Interviewer: What is the target?

Designer: It is a Burkholderiaceae protein containing a transcriptional coactivator p15 (PC4) C-terminal domain. Its site combines an exposed β-strand edge with a neighbouring, largely hydrophobic helix face.

Interviewer: The target sequence is: MTQASAQSVDDEIDRAGTMIGEIQKNSRERLRITVGQYKGHEYIGIRIWFVGEDGQYRPSRSGVTLKPTLLPQLMQALDRAARAIDPHGAN

The starting design, a 73-residue minibinder, is: SERIKRAMRPFAEILEDPNASEEEREEAALALAVLLTLNSDGEGGMADIVIEDDPESIREAAREALRIYKASQ

The predicted pose of the binder on its target:
Amino acid sequence: MTQASAQSVDDEIDRAGTMIGEIQKNSRERLRITVGQYKGHEYIGIRIWFVGEDGQYRPSRSGVTLKPTLLPQLMQALDRAARAIDPHGAN
Amino acid sequence: SERIKRAMRPFAEILEDPNASEEEREEAALALAVLLTLNSDGEGGMADIVIEDDPESIREAAREALRIYKASQ
Repeated sequence: MTQASAQSVDDEIDRAGTMIGEIQKNSRERLRITVGQYKGHEYIGIRIWFVGEDGQYRPSRSGVTLKPTLLPQLMQALDRAARAIDPHGAN
Repeated sequence: SERIKRAMRPFAEILEDPNASEEEREEAALALAVLLTLNSDGEGGMADIVIEDDPESIREAAREALRIYKASQ
């Protein structure tokens, strides 16, 4: 069953696509990675989801929605970011 | 979150550097947008950054990411 009710309004929120990965960021937030289509265009979503009082996760405004053609550039940039985050100074 | 904040700085510096190449700016925009997302609280966080693959959209995303970064300093 979908995370959101099958109500029509939730279809617009669920346009974030199919979840392909999720990381628990803290007790109330998850980073969710999705792949899907919106109005005929394929997108990758990277977005914070937060849990409400009812225990259900909902998408937040905090996120990036990008065309898949940008993935090679993003992978290179994230490799650089990972090196900047690494406190070990590994070369 | 402290580590993520430190990782943002080189990308923000690229976006402010008039000598940076367009490719460097594009990569910096993408990285900064993702790092801002990782560092955000979700509720009351940043606005969604939509990045199409045309140069104008990437430049707009860069400006928005830099604005959010500076507001958080």

How do they fit together?

Designer: Every structure and binding effect here is a computer prediction, not a measurement. The binder's first two helices lie against the target's helical stretch from Gln73 to Ile85. A short binder strand, including Ile49 and Ile51, pairs with the target's backbone at Gly63, Thr65 and Lys67. Each candidate is compared with the parent, the best design so far.

Interviewer: How does the first candidate, T37V with M46P, fare?

Designer: It comes out level in the prediction, so the parent stays. In the binder's second helix, valine keeps threonine's contacts with target Ile48 and Gly63 and adds Ser62. In the following loop, proline loses methionine's packing and its backbone hydrogen bond to target Ser62. The mutations could be neutral or could cancel.

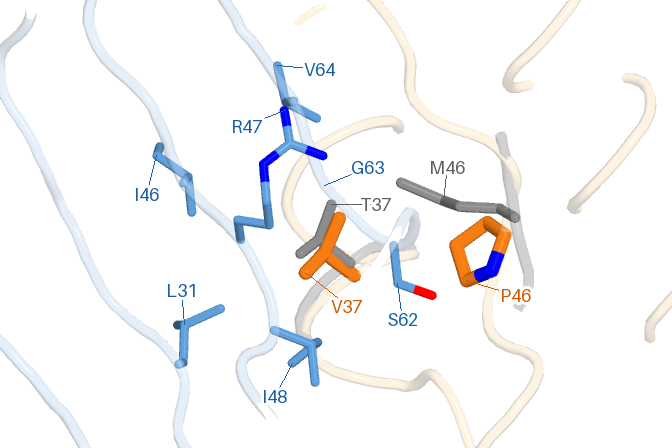
T37V and M46P near target Ile48, Ser62 and Gly63, with old side chains gray, new ones orange and target residues blue. Only one of the repeated predictions is pictured each time, with dashes for its possible hydrogen bonds; the description keeps to bonds found in a majority of the models.

Interviewer: What about D41Q?

Designer: Predicted binding is about the same, and the mutation is left out. Binder Asp41, in the loop, sits near the similarly negative target Glu29, which glutamine only brushes. Removing that repulsion seems to matter little.

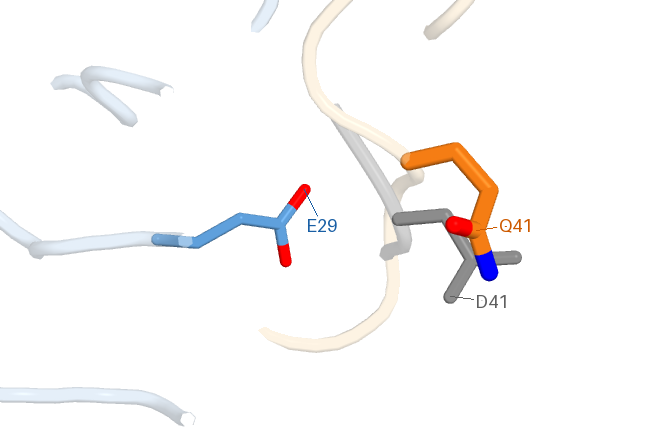
D41Q beside target Glu29.

Interviewer: And L30Y?

Designer: It is predicted to bind far more weakly and is dropped. Leu30, on the binder's second helix, rests against target Gln73 and Leu74. Tyrosine may be too bulky there, but the candidate has no reliable modelled placement to confirm that.

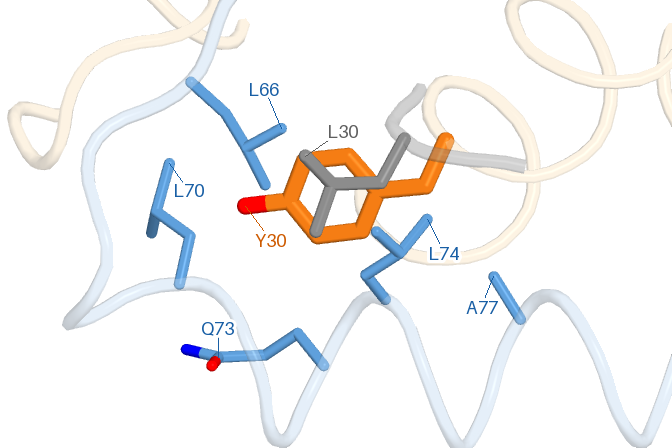
L30Y among target Leu70, Gln73 and Leu74.

Interviewer: What happens with L35H and M46L?

Designer: That is a much poorer predicted binder, so neither is kept. In the parent, binder Leu35 meets target Ala81, and binder Met46 lies on target Ser62 and Gly63. A polar histidine may suit the Ala81 surface badly, but the new complex is too uncertain to read, and either mutation could be responsible.

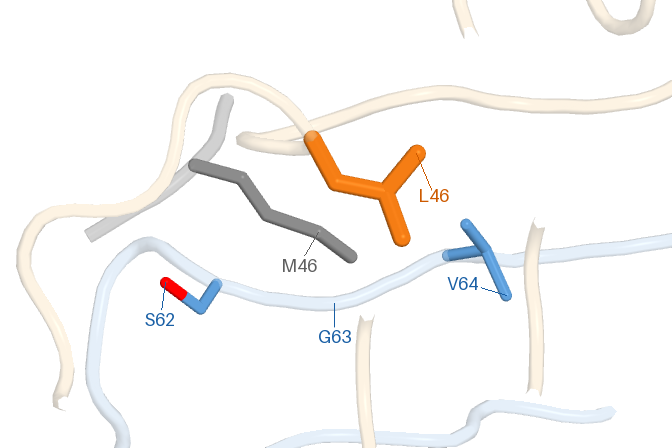
M46L near target Ser62, Gly63 and Val64.

Interviewer: How does N39A compare?

Designer: It ties with the parent in the prediction and is not adopted. Binder Asn39, at the end of the second helix, grazes target Lys25, while alanine has no consistent partner. Contacts appear elsewhere, including a hydrogen bond from binder Glu26 to target Gln73, without a net benefit.

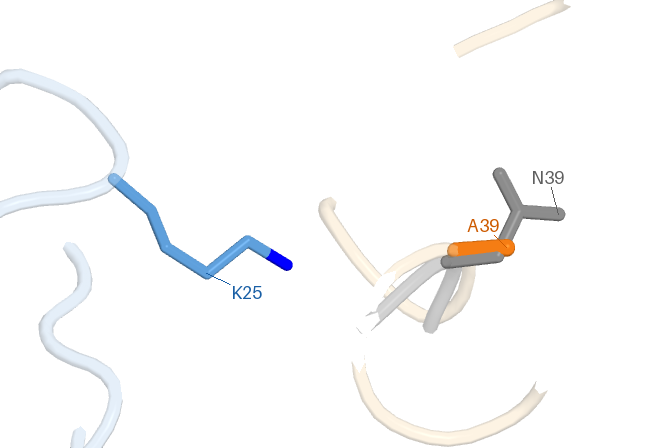
N39A beside target Lys25.

Interviewer: What do I14M and E52R do together?

Designer: They come out behind in the prediction, and the parent stands. Binder Glu52, just past the strand, lies against target Tyr43 and hydrogen-bonds to it. Arginine loses this and only skims target Lys67 and Leu70. In the binder's first helix, Ile14 hardly reaches target Arg80, and methionine finds no steady contact. Losing Tyr43 looks the likelier cause, though it is not isolated.

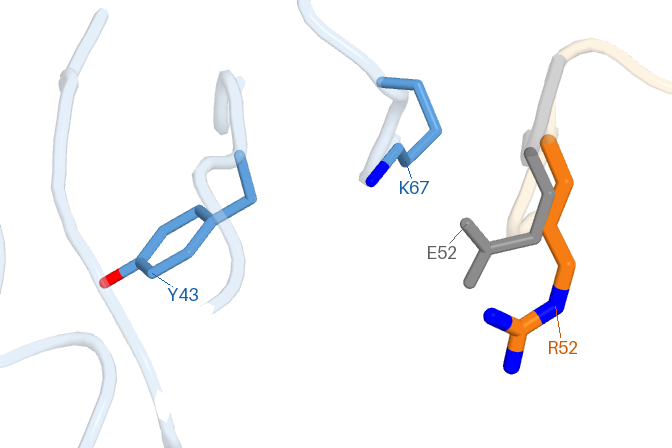
E52R with target Tyr43 and Lys67.

Interviewer: And T37V on its own?

Designer: It is predicted to bind more tightly and becomes the parent. Valine replaces threonine's hydroxyl with a methyl, keeping contact with target Ile48 and Gly63 and adding Ser62. A nonpolar group of similar size probably suits Ile48 better. This also suggests that M46P cancels the benefit in the earlier pair.

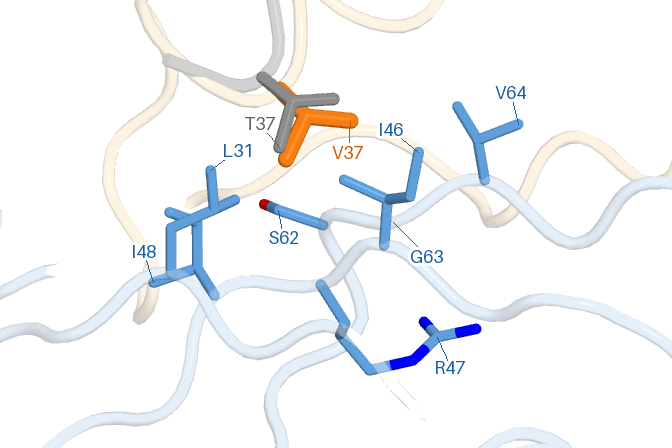
T37V near target Ile48, Ser62 and Gly63.

Interviewer: What is the result of E27P with L35D?

Designer: The candidate comes out far behind in the prediction and is discarded. Aspartate loses the contact that binder Leu35 makes with target Ala81, and brings a charge toward a nonpolar surface. Proline settles against target Gln73, which binder Glu27 only grazes, but it may strain the second helix. Both could contribute.

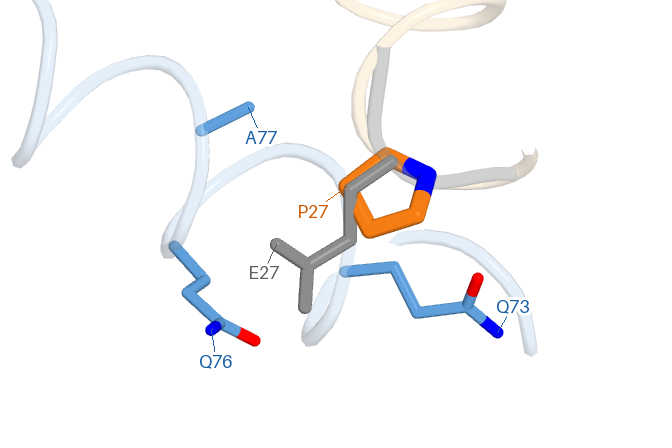
E27P near target Gln73, Gln76 and Ala77.

Interviewer: How about A31R and A47R?

Designer: They make a far poorer predicted binder, and neither carries forward. Binder Ala31 faces target Ala77 across the helices, and binder Ala47 lies lightly by target Arg61 and Gly63. The long, positive arginines might crowd the helices or repel Arg61, but there is no dependable modelled arrangement to check.

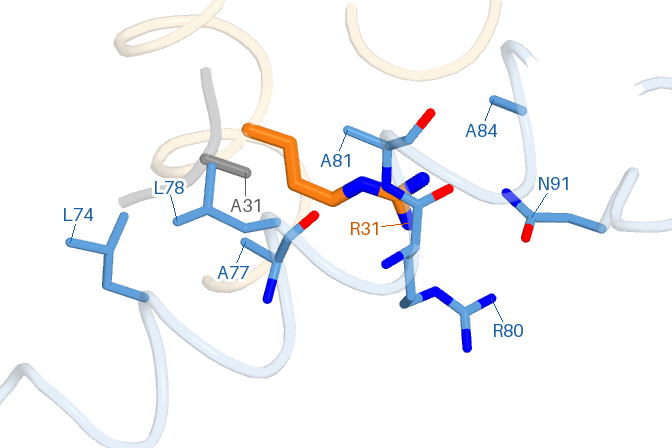
A31R facing target Leu74, Ala77 and Ala81.

Interviewer: What about R3M with D48R?

Designer: This candidate comes out ahead in the prediction, so both mutations join T37V in the parent. On the binder strand, Asp48 has a salt bridge to target Arg47 and a backbone hydrogen bond to target Arg61. Arginine trades these for a salt bridge to target Asp11 and contact with target Asp10 and Arg61, while binder Val50 gains contact with target Val9. Reaching that acidic patch may outweigh sitting near the target's positive Arg47 and Arg61. Binder Met3 touches target Ile85 as Arg3 does, and its share cannot be separated.

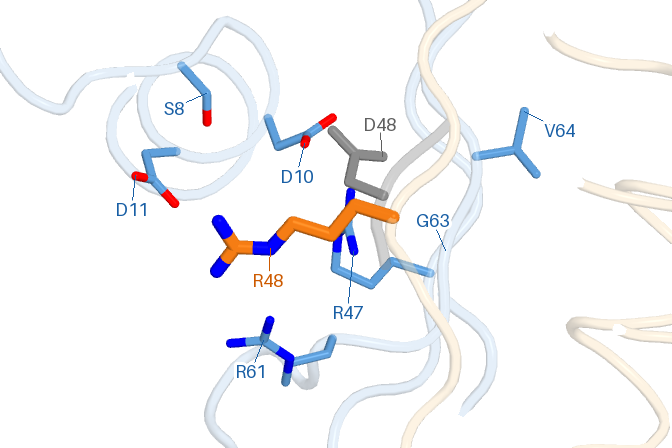
D48R among target Asp10, Asp11, Arg47 and Arg61.

Interviewer: And M46K with E52K?

Designer: The pair is predicted to bind much more weakly and is rejected. Binder Lys46 loses the backbone hydrogen bond to target Ser62, and binder Lys52 loses the hydrogen bond to target Tyr43. Binder Arg48 also lets go of target Asp10 and Asp11. A new backbone bond from binder Ala47 to target Gly63 apparently cannot compensate.

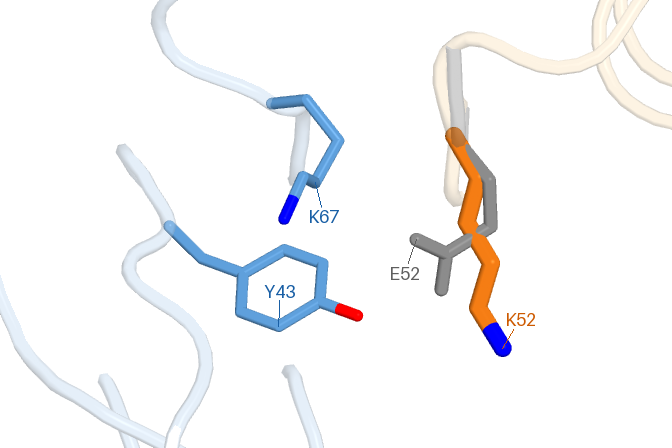
E52K with target Tyr43 and Lys67.

Interviewer: How does L30Y do on this parent?

Designer: It again comes out far behind in the prediction, so leucine stays. Tyrosine touches the same target residues, Leu70, Gln73 and Leu74. However, binder Glu26 loses its hydrogen bond to target Gln73, and binder Asp53 loses its hold on target Thr69 and Leu70. The larger ring plausibly pushes the surrounding interface apart.

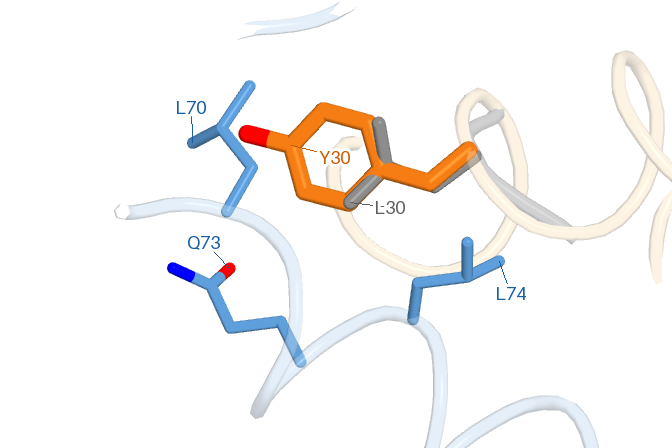
L30Y against target Leu70, Gln73 and Leu74.

Interviewer: What of L30S with M46W?

Designer: It is a much poorer predicted binder and is set aside. Binder Ser30 keeps target Leu74 but no longer reaches Leu70 or Gln73. Binder Trp46 still touches and hydrogen-bonds to target Ser62, though the backbone bond is gone. Small, polar serine probably underfills leucine's space, but tryptophan may also cost something.

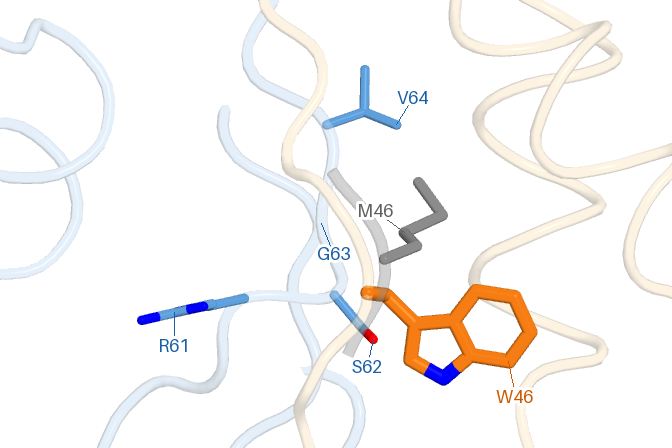
M46W near target Arg61, Ser62 and Gly63.

Interviewer: How do E26K and A33F fare?

Designer: Together they are predicted to bind more weakly, leaving the parent unchanged. Both sit on the binder's second helix. Lysine retains glutamate's hydrogen bond to target Gln73, while phenylalanine loses alanine's faint touch on target Val64. Binder Leu30 slips off target Gln73, and binder Gly42 loses a backbone hydrogen bond to target Glu29, yet the binder strand gains contacts. These mixed changes give no clear explanation.

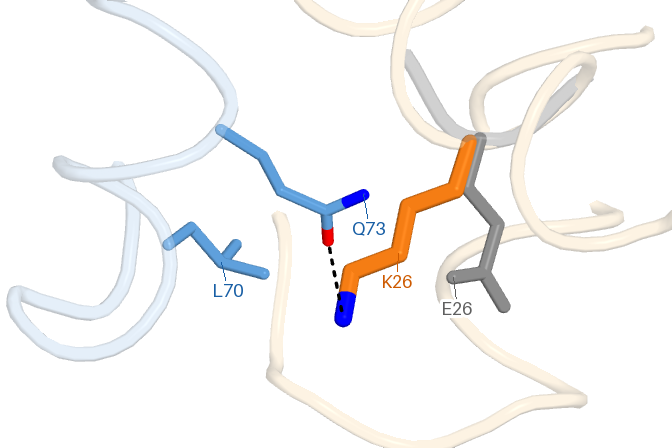
E26K near target Leu70 and Gln73.

Interviewer: And A31G?

Designer: It is a better predicted binder and becomes the parent. Like alanine, glycine only brushes target Leu74 and Ala77, so its own contacts do not explain the gain. Elsewhere, binder Ala7 meets target Ala81, binder Ala47 forms a backbone hydrogen bond with target Gly63, and binder Arg48 hydrogen-bonds to target Ser8 and moves clear of target Arg47. Some packing against target Ser62 and Asp10 is lost. Removing a methyl may let the binder settle differently, despite glycine's usual cost in a helix.

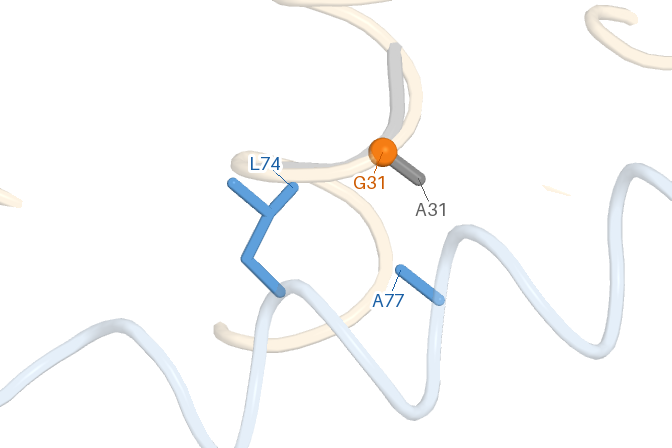
A31G opposite target Leu74 and Ala77.

Interviewer: What happens with D41P and D53Y?

Designer: The candidate is predicted to bind far more weakly and is not retained. Binder Asp53 hydrogen-bonds to target Thr69 and lies against target Lys67 and Leu70, all of which tyrosine scarcely reaches. Binder Pro41 gains a backbone hydrogen bond to target Ser62, whereas aspartate only grazes target Glu29. The lost anchor beyond the strand could explain the result, as could a stiffer loop.

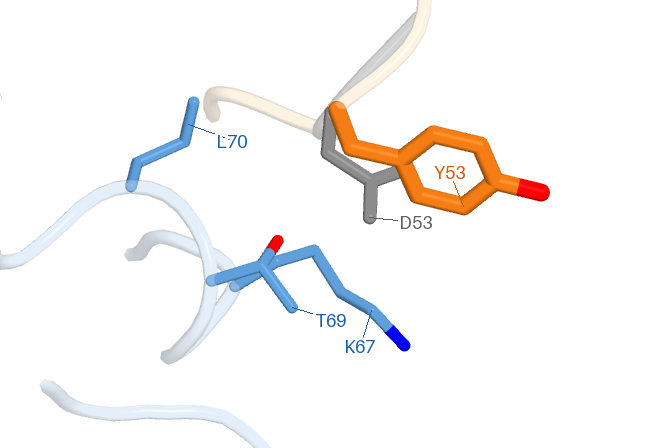
D53Y near target Lys67, Thr69 and Leu70.

Interviewer: Which design is best overall?

Designer: The one carrying R3M, A31G, T37V and D48R. It is predicted to bind far more tightly than the starting design, with a confidently modelled interface.

Its sequence is: SEMIKRAMRPFAEILEDPNASEEEREEAALGLAVLLVLNSDGEGGMARIVIEDDPESIREAAREALRIYKASQ

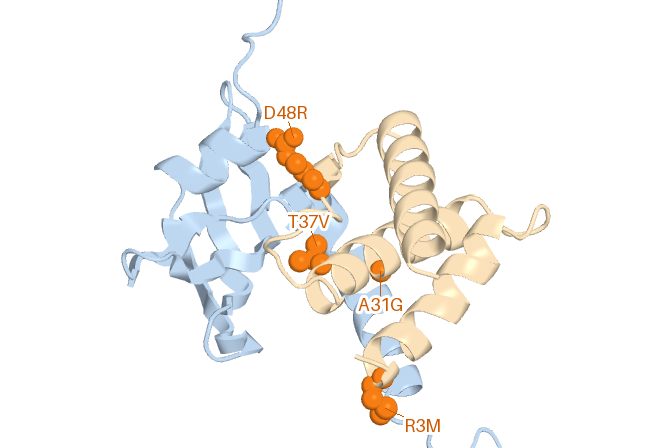
The whole final complex, with the target pale blue, the binder pale orange and side chains that differ from the start as orange spheres.

Interviewer: So what does this target want from a binder?

Designer: The predictions favor a strand paired with the target's edge, alongside closely fitting hydrophobic helices. Binder Ala47, Ile49 and Ile51 supply backbone hydrogen bonds to target Gly63, Thr65 and Lys67, while binder Phe11, Leu30, Val34 and Leu35 cover the target's helical face. On the binder, they favor leucine's size at position 30, tiny glycine at 31 and nonpolar valine at 37. Arginine at 48, reaching the target's acidic patch around Asp10, is favored together with methionine at 3.

They also favor keeping the hydrogen bonds from binder Met46, Glu52 and Asp53 to target Ser62, Tyr43 and Thr69, respectively. The clearest thing to avoid is tyrosine at binder position 30. On the less certain evidence of paired mutations, the predictions also disfavor serine at 30, arginine at 31, polar residues at 35, replacing Met46, positive charge at 52 and tyrosine at 53.